# Side chains at an interface: a minibinder for a Hyphomicrobiales protein

The target is a putative cytoplasmic protein from Hyphomicrobiales, possibly a single domain of it. Its binding site is mostly helical and combines nonpolar side chains with several arginines and glutamates.

Target sequence: MNAISVPDTLVYIMVSVSAVDSDMREAEMLRIGNIVKTLPVFENYDPDRLVEAAKACRDILQADEGMETVLQIAGQLPAHLHSTAYALATEIAAADRNVSAEEVRLLQLLRQHLKLDRLTSVALETAARARHQIA

Starting binder, 88 residues: MSIKEAIKKFGKSPLEEEEKKAESEEDIKKLAEIYKKLLKENFGLSEEQVEKVMEFFENVLEDFGGSFGISTRAARIVALEELLEEEN

Predicted structure:
Amino acid sequence: MNAISVPDTLVYIMVSVSAVDSDMREAEMLRIGNIVKTLPVFENYDPDRLVEAAKACRDILQADEGMETVLQIAGQLPAHLHSTAYALATEIAAADRNVSAEEVRLLQLLRQHLKLDRLTSVALETAARARHQIA
Amino acid sequence: MSIKEAIKKFGKSPLEEEEKKAESEEDIKKLAEIYKKLLKENFGLSEEQVEKVMEFFENVLEDFGGSFGISTRAARIVALEELLEEEN
């Protein structure tokens, strides 16, 4: 369980949200790639590592109790990055604008494992909604 | 049938048609009573369990309605899954 880096864990979270209700599409992988390229937590992250981390995450998710494994890995993040992790998860979920029951359950379980209070989690959800409003 | 299978069947229930017709607060209250009755009769839930599911459902709609776009069907599924997890 140890030796999973902070950037890899954040990739696992985003891949898990993208894949929870169906197989990932190319557009979803490109979205994750753009996030990885622009955020400070991914500074110096090797682009070839992104593909490897996504594959590793999908292999974990295929195992029995794979989602629980990813959630436990997410809970091992340094506490100051728990809000970052949830912010990325809600960003991925909000991008499609038709959030599924599976996505909502994953976000709820992630919130629990990241030990975020309701005020913080609602604020992050609201911010994601604001970014994806239509005119 | 299992609760998992019932959740899938319930999500395609005639409640969807009644929801499309609902225009007043009285219509909405009637839908809530139909939902409560279905929870008891189809899932065998106690009054306490029904109250929890209704609370979970309302919270899900509050948090993920609007631009996240959760449907009422999906919110009902989430609420039932929350109950199952809480009791296991």

The binder meets the site with helix 4, helix 5 and the loop between them. On helix 4, Phe64 lies against the target's Val104, Leu107 and Glu125, and Asp63 pairs with the target's Arg118. Helix 5 covers the target's Ala101, Val104, Arg105 and Gln108.

All structures and outcomes here are model predictions, and none has been tested by experiment. Each variant is built on, and compared with, the best design so far, called the reference. Swaps always refer to binder positions.

## 1. F68L

With F68L, the binder is predicted to bind more strongly. In the loop, Phe68 rests on the target's Ala94, Val99, Glu125 and Arg129 and shares a backbone hydrogen bond with Val99. Leu68 retains only the packing on Glu125.

The compensation may lie nearby. The binder's Asp63 gains a salt bridge to the target's Arg111 and no longer sits close to the like-charged Glu125, while Phe64 reaches the target's Gln108. The binder's Gly66 replaces Asp63 in hydrogen bonding to Arg129, though Ser67 loses its bond to the target's Gln133. A smaller nonpolar side chain plausibly lets this whole segment settle better. F68L enters the reference.

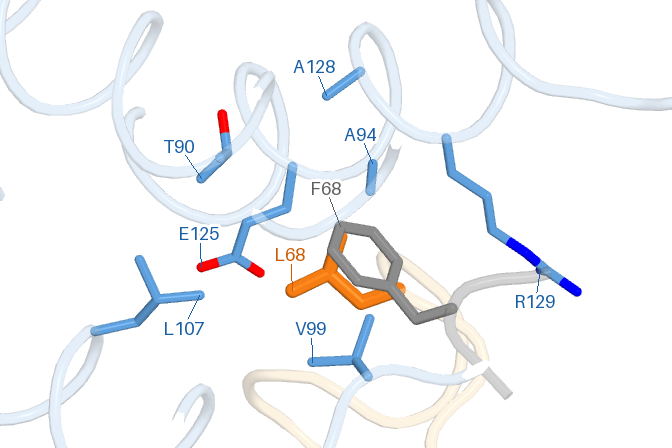
F68L near the target's Ala94, Val99, Glu125 and Arg129, with the old side chain gray, the new one orange and target residues blue. Only one of the repeated predictions is pictured each time, with dashes for its possible hydrogen bonds; a bond that most other predictions lack is treated as absent in the text.

## 2. A74L/E82A

The predicted grip of the A74L/E82A variant loosens greatly, and no reliable bound arrangement emerges. Both positions are on helix 5, where Ala74 sits against the target's Ala101 and Glu82 hydrogen bonds to its Gln108. Leucine may crowd a close fit, and alanine cannot make that side-chain bond, but the effects cannot be separated. The reference stays.

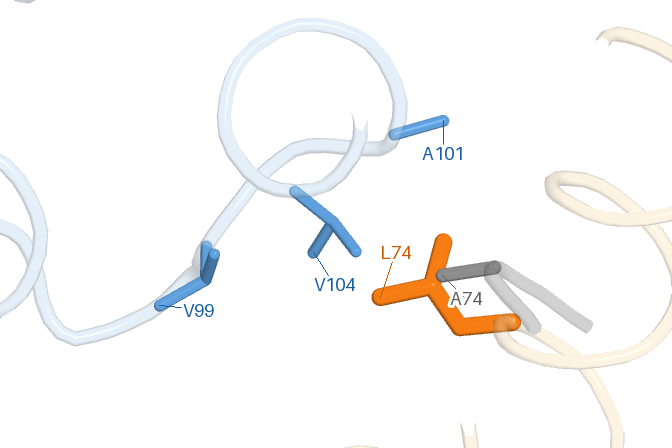
A74L with the target's Val99, Ala101 and Val104.

## 3. E82R

For E82R, the computed consequence is that binding worsens. Glu82's hydrogen bond to the target's Gln108 gives way to an arginine lying against the target's Arg105. Repulsion between these positive charges probably contributes, and a new contact between the binder's Phe64 and the target's Arg111 does not make up for it. Glu82 is kept.

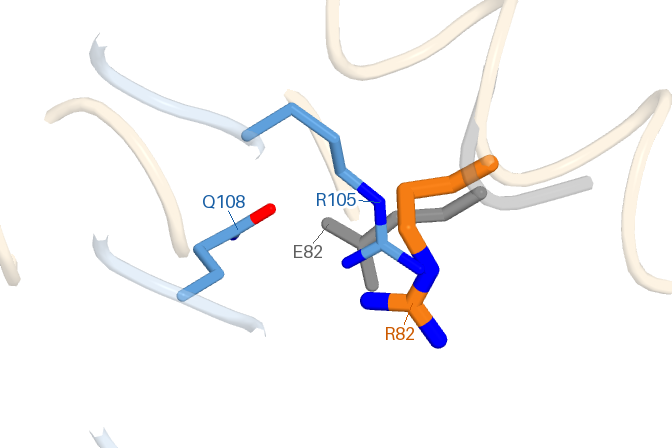
E82R with the target's Arg105 and Gln108.

## 4. E81I

Given E81I, the variant is expected to surpass the reference in binding. Glu81, on helix 5, only grazes the target's Arg105 in the reference, whereas Ile81 packs against it. Arginine has a hydrocarbon stretch beneath its charged tip, so a nonpolar neighbor can serve it better than a poorly placed acid. The binder's Ile7 also comes to rest on the target's Glu102. The reference now carries F68L/E81I.

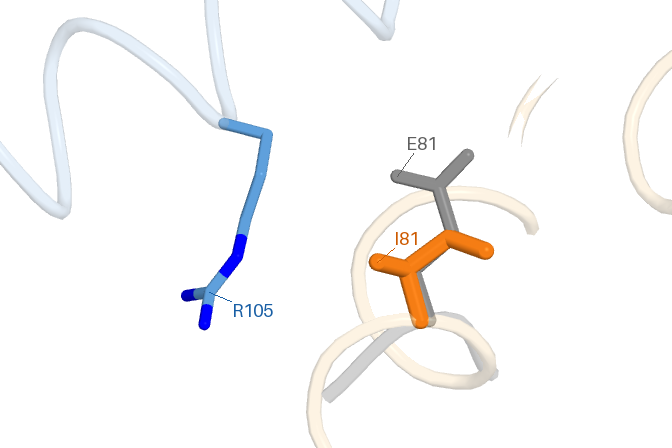
E81I with the target's Arg105.

## 5. L68D

If the binder takes L68D, it is predicted to bind far less strongly, with no dependable placement on the target. Leu68 packs against the target's Glu125, close to nonpolar residues such as Val99. Aspartate would remove nonpolar surface and bring one negative charge up to another, a likely reason for the loss. Leu68 stays.

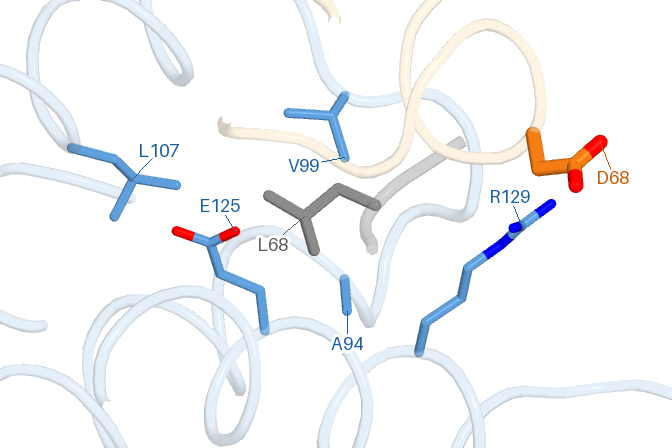
L68D laid onto the reference's pose, with the target's Ala94, Val99, Leu107, Glu125 and Arg129.

## 6. L68E/E82S

With L68E/E82S, the modelled grip loosens sharply, and the binder's position is again uncertain. Glutamate, though longer than aspartate, still puts an acid where Leu68 meets the target's Glu125. Serine may be too short to reach the target's Gln108 as Glu82 does. The result fits a dislike of acids at position 68, but either swap could contribute. Neither is kept.

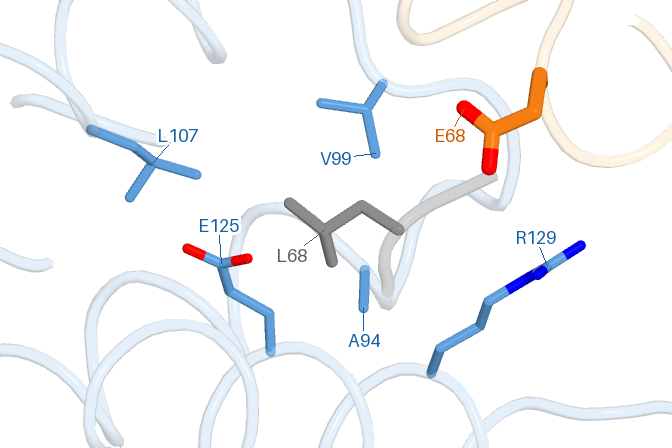
L68E laid onto the reference's pose, with the target's Ala94, Val99, Leu107, Glu125 and Arg129.

## 7. E82R

E82R is now tried with Ile81 beside it, and predicted binding worsens by a wide margin. Once more, position 82 gives up the target's Gln108 and brings a positive charge against its Arg105. The binder's Val78 gains packing on Arg105, while Ser67 slips off the target's Thr126. Charge repulsion fits both backgrounds, although the contacts do not clearly explain the larger penalty here. The reference is unchanged.

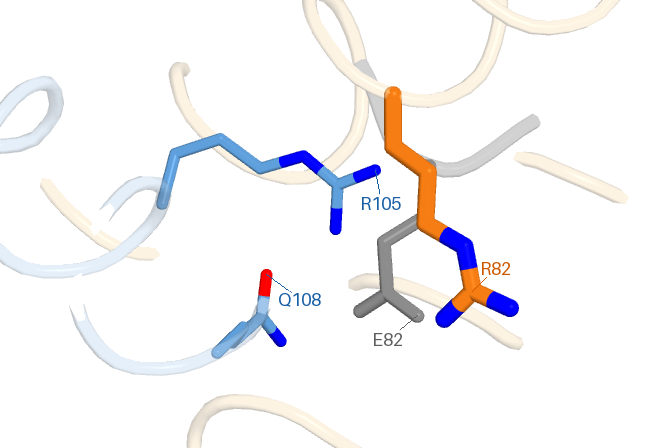
E82R with the target's Arg105 and Gln108.

## 8. I3L/F64K/A74M

Given I3L/F64K/A74M, the variant is expected to fall far short of the reference, and it finds no convincing binding mode. Ile3, on helix 1, merely brushes the target's Glu102. Phe64, however, spans the target's Val104, Leu107, Gln108 and Glu125, and lysine would put a charge into that partly nonpolar patch. Methionine also adds bulk where Ala74 meets the target's Ala101. These are plausible causes, but no swap is isolated, and all are discarded.

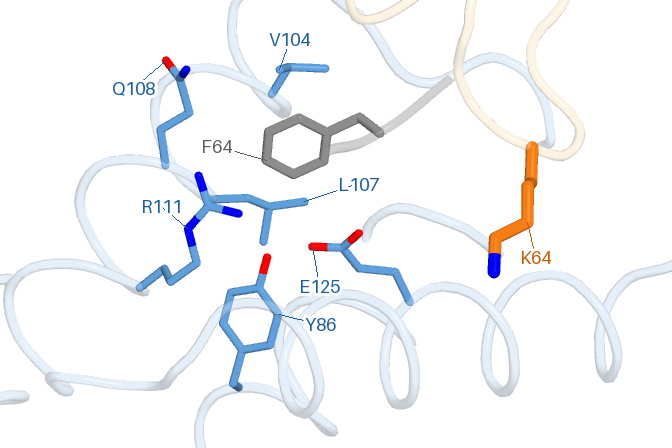
F64K laid onto the reference's pose, with the target's Val104, Leu107, Gln108 and Glu125.

## 9. S67Y

With S67Y, the binder is predicted to bind less strongly. In the reference, the loop's Ser67 hydrogen bonds to the target's Glu125 and nestles against both it and Thr126. Tyr67 contacts the target's Val122 instead, while the binder's Glu62 gains a backbone hydrogen bond to the target's Arg118. The ring may be too large for the space that serine occupies. Ser67 is retained.

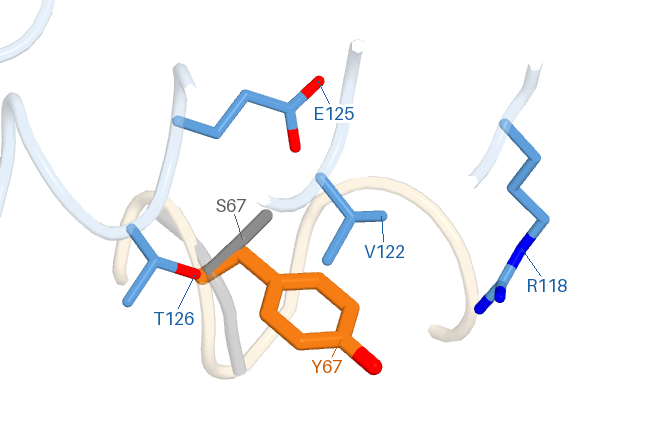
S67Y with the target's Arg118, Val122, Glu125 and Thr126.

## 10. V60A/D63R/G69N

The computed grip of the V60A/D63R/G69N variant loosens greatly. On helix 4, Asp63 forms salt bridges with the target's Arg111 and Arg118, and Arg63 faces those same residues with a like charge. It does pair with the target's Glu125, hydrogen bond to Ser121 and touch Val122.

Ala60 loses valine's faint contact with the target, and Asn69 in the loop settles against the target's Arg129. The binder's Ile7, Phe64 and Ser67 each lose some packing. The charge reversal is the leading suspect, though it is not tested alone. The reference stands.

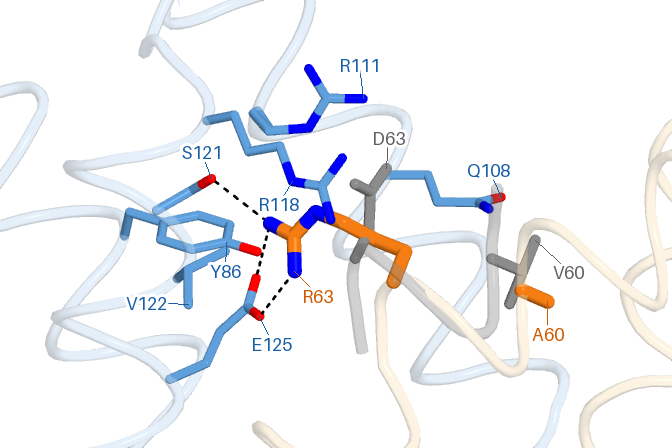
D63R and V60A with the target's Gln108, Arg111, Arg118, Ser121, Val122 and Glu125.

## 11. E82Y

Under E82Y, predicted binding worsens severely, leaving no trustworthy model of the complex. Glu82 packs against and hydrogen bonds to the target's Gln108. Tyrosine adds no positive charge, so repulsion cannot explain every loss at this position. Like arginine, though, it is bulkier than glutamate and removes a negative charge near the target's Arg105, and either feature could matter. Glu82 remains.

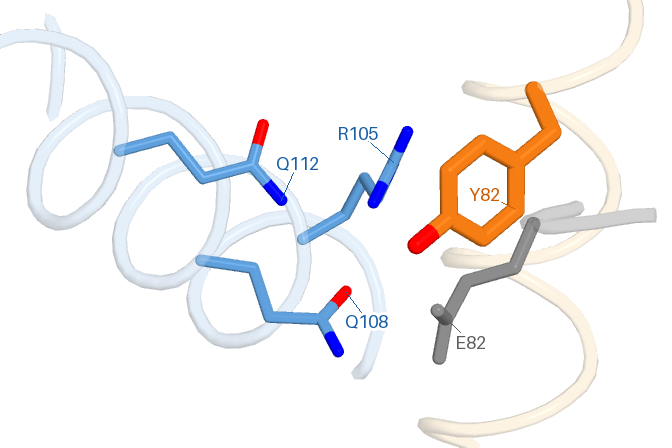
E82Y laid onto the reference's pose, with the target's Arg105, Gln108 and Gln112.

## 12. F64I/S67K/E85M

Given F64I/S67K/E85M, the variant is expected to bind far more weakly than the reference, and its placement is unresolved. Isoleucine is nonpolar but may not cover the surface that Phe64 does. Lysine is much longer than Ser67, which fits closely against the target's Glu125 and Thr126. Methionine cannot make the salt bridge from Glu85, on helix 5, to the target's Arg105. Any of these could matter, and none is carried forward.

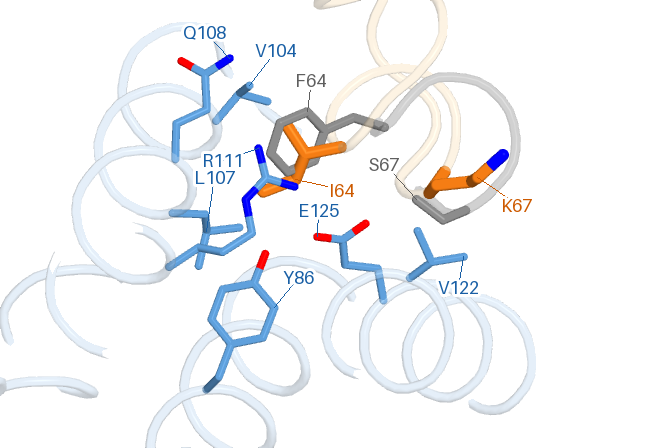
F64I and S67K with the target's Val104, Leu107, Gln108, Val122 and Glu125.

## 13. E62A

With E62A, the binder is predicted to bind about as strongly as before. Glu62, on helix 4, lies against the target's Arg118 and forms a salt bridge with it, while Ala62 hydrogen bonds to it through the backbone. The bridge appears dispensable, perhaps because the binder's Asp63 already pairs with that arginine. With no clear gain, the reference keeps Glu62.

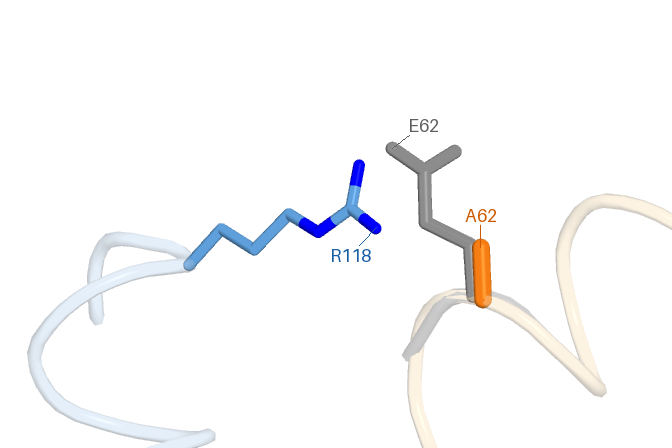
E62A with the target's Arg118.

## 14. G11K/G66E

The modelled grip of the G11K/G66E variant tightens. Gly11, on helix 1, has no consistent contact with the target, but Lys11 reaches its Glu102 and forms a salt bridge. In the loop, Glu66 keeps glycine's backbone hydrogen bond to the target's Arg129.

Elsewhere, the binder's Phe64 trades the target's Leu107 for Arg111, Glu62 loses its bridge to Arg118, and Ser67 leaves Thr126. The lysine's new pairing is an appealing explanation, but an acid near Arg129 may also help. Both swaps join the reference.

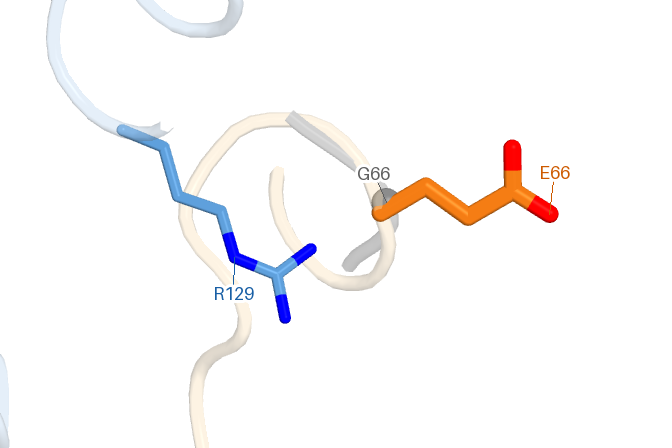
G66E with the target's Arg129.

## 15. E66Y

For E66Y, the prediction is that binding worsens. Tyr66 makes the same backbone hydrogen bond to the target's Arg129 as Glu66, so the contacts do not explain the drop. A weaker electrostatic attraction to that arginine is one possibility. Glu66 is kept.

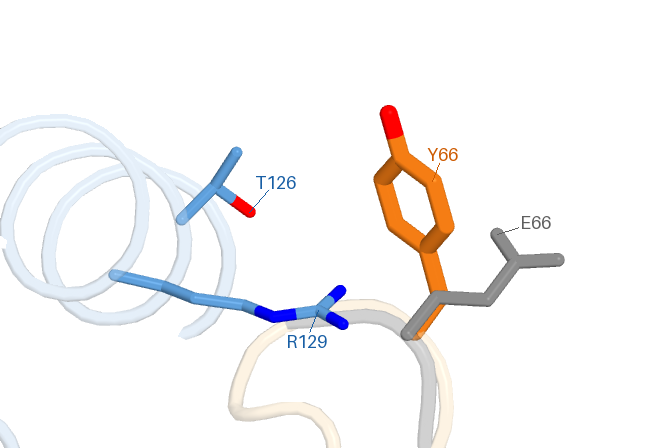
E66Y with the target's Thr126 and Arg129.

## 16. V60A/S67A/I70V

Given V60A/S67A/I70V, the variant is expected to bind better than the reference. Each swap trims a side chain. Ala60 stays marginal, just grazing the target's Gln108. Ala67 gives up serine's hydrogen bond to the target's Glu125 and only skims the surface. Val70, in the loop, preserves isoleucine's packing on the target's Val99 and Val104.

Meanwhile, the binder's Phe64 regains the target's Leu107, Leu68 reaches Val99 and Val78 meets Arg105, although Glu82 loses its hydrogen bond to Gln108. Smaller side chains may let the neighbors seat more closely, but the credit belongs to the set. All three are adopted.

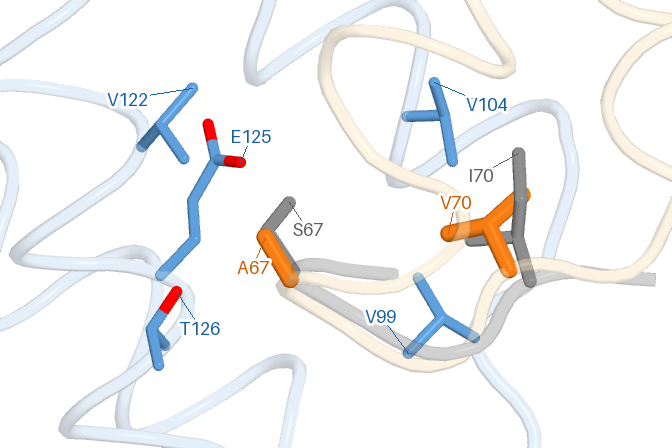
S67A and I70V with the target's Val99, Val104, Val122, Glu125 and Thr126.

## What the predictions favor

The best design overall is variant 16, which carries G11K/V60A/G66E/S67A/F68L/I70V/E81I. It is predicted to bind far better than the starting binder, and its interface is modelled with confidence.

Final binder: MSIKEAIKKFKKSPLEEEEKKAESEEDIKKLAEIYKKLLKENFGLSEEQVEKVMEFFENALEDFGEALGVSTRAARIVALIELLEEEN

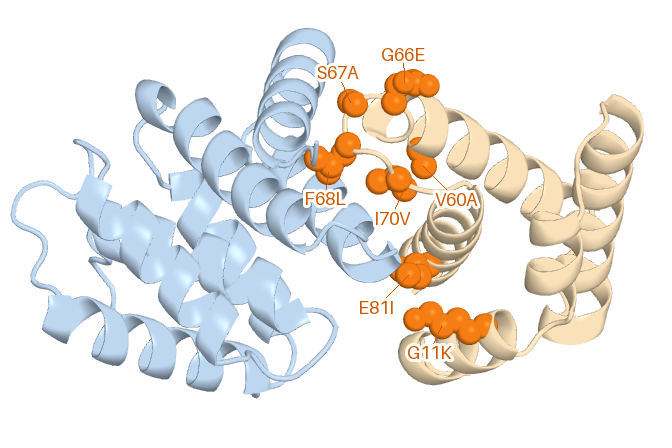
The whole final complex, with the target pale blue, the binder pale orange and side chains that differ from the start as orange spheres.

The predictions favor a nonpolar center, with the binder's Phe64, Leu68 and Val70 covering the target's Val99, Val104 and Leu107. At position 68, leucine does better than phenylalanine and far better than aspartate. On helix 5, Ala74 and Ile77 meet the target's Ala101, while Val78 and Ile81 lie along its Arg105.

Around that center, the favored design matches the target's charges. The binder's Asp63 pairs with Arg111 and Arg118, Glu85 with Arg105, and Lys11 with Glu102. Glutamate is the best residue tried at 82, and it beats tyrosine at 66, where the bond to the target's Arg129 comes from the backbone. Position 62 tolerates losing its charge, and small residues suit 67.

The clearest things to avoid are an acid at 68, arginine or tyrosine at 82, and tyrosine at 66 or 67. Replacing Phe64, enlarging Ala74, reversing the charge of Asp63 and removing that of Glu85 also look unfavorable, though that evidence comes only from combined swaps.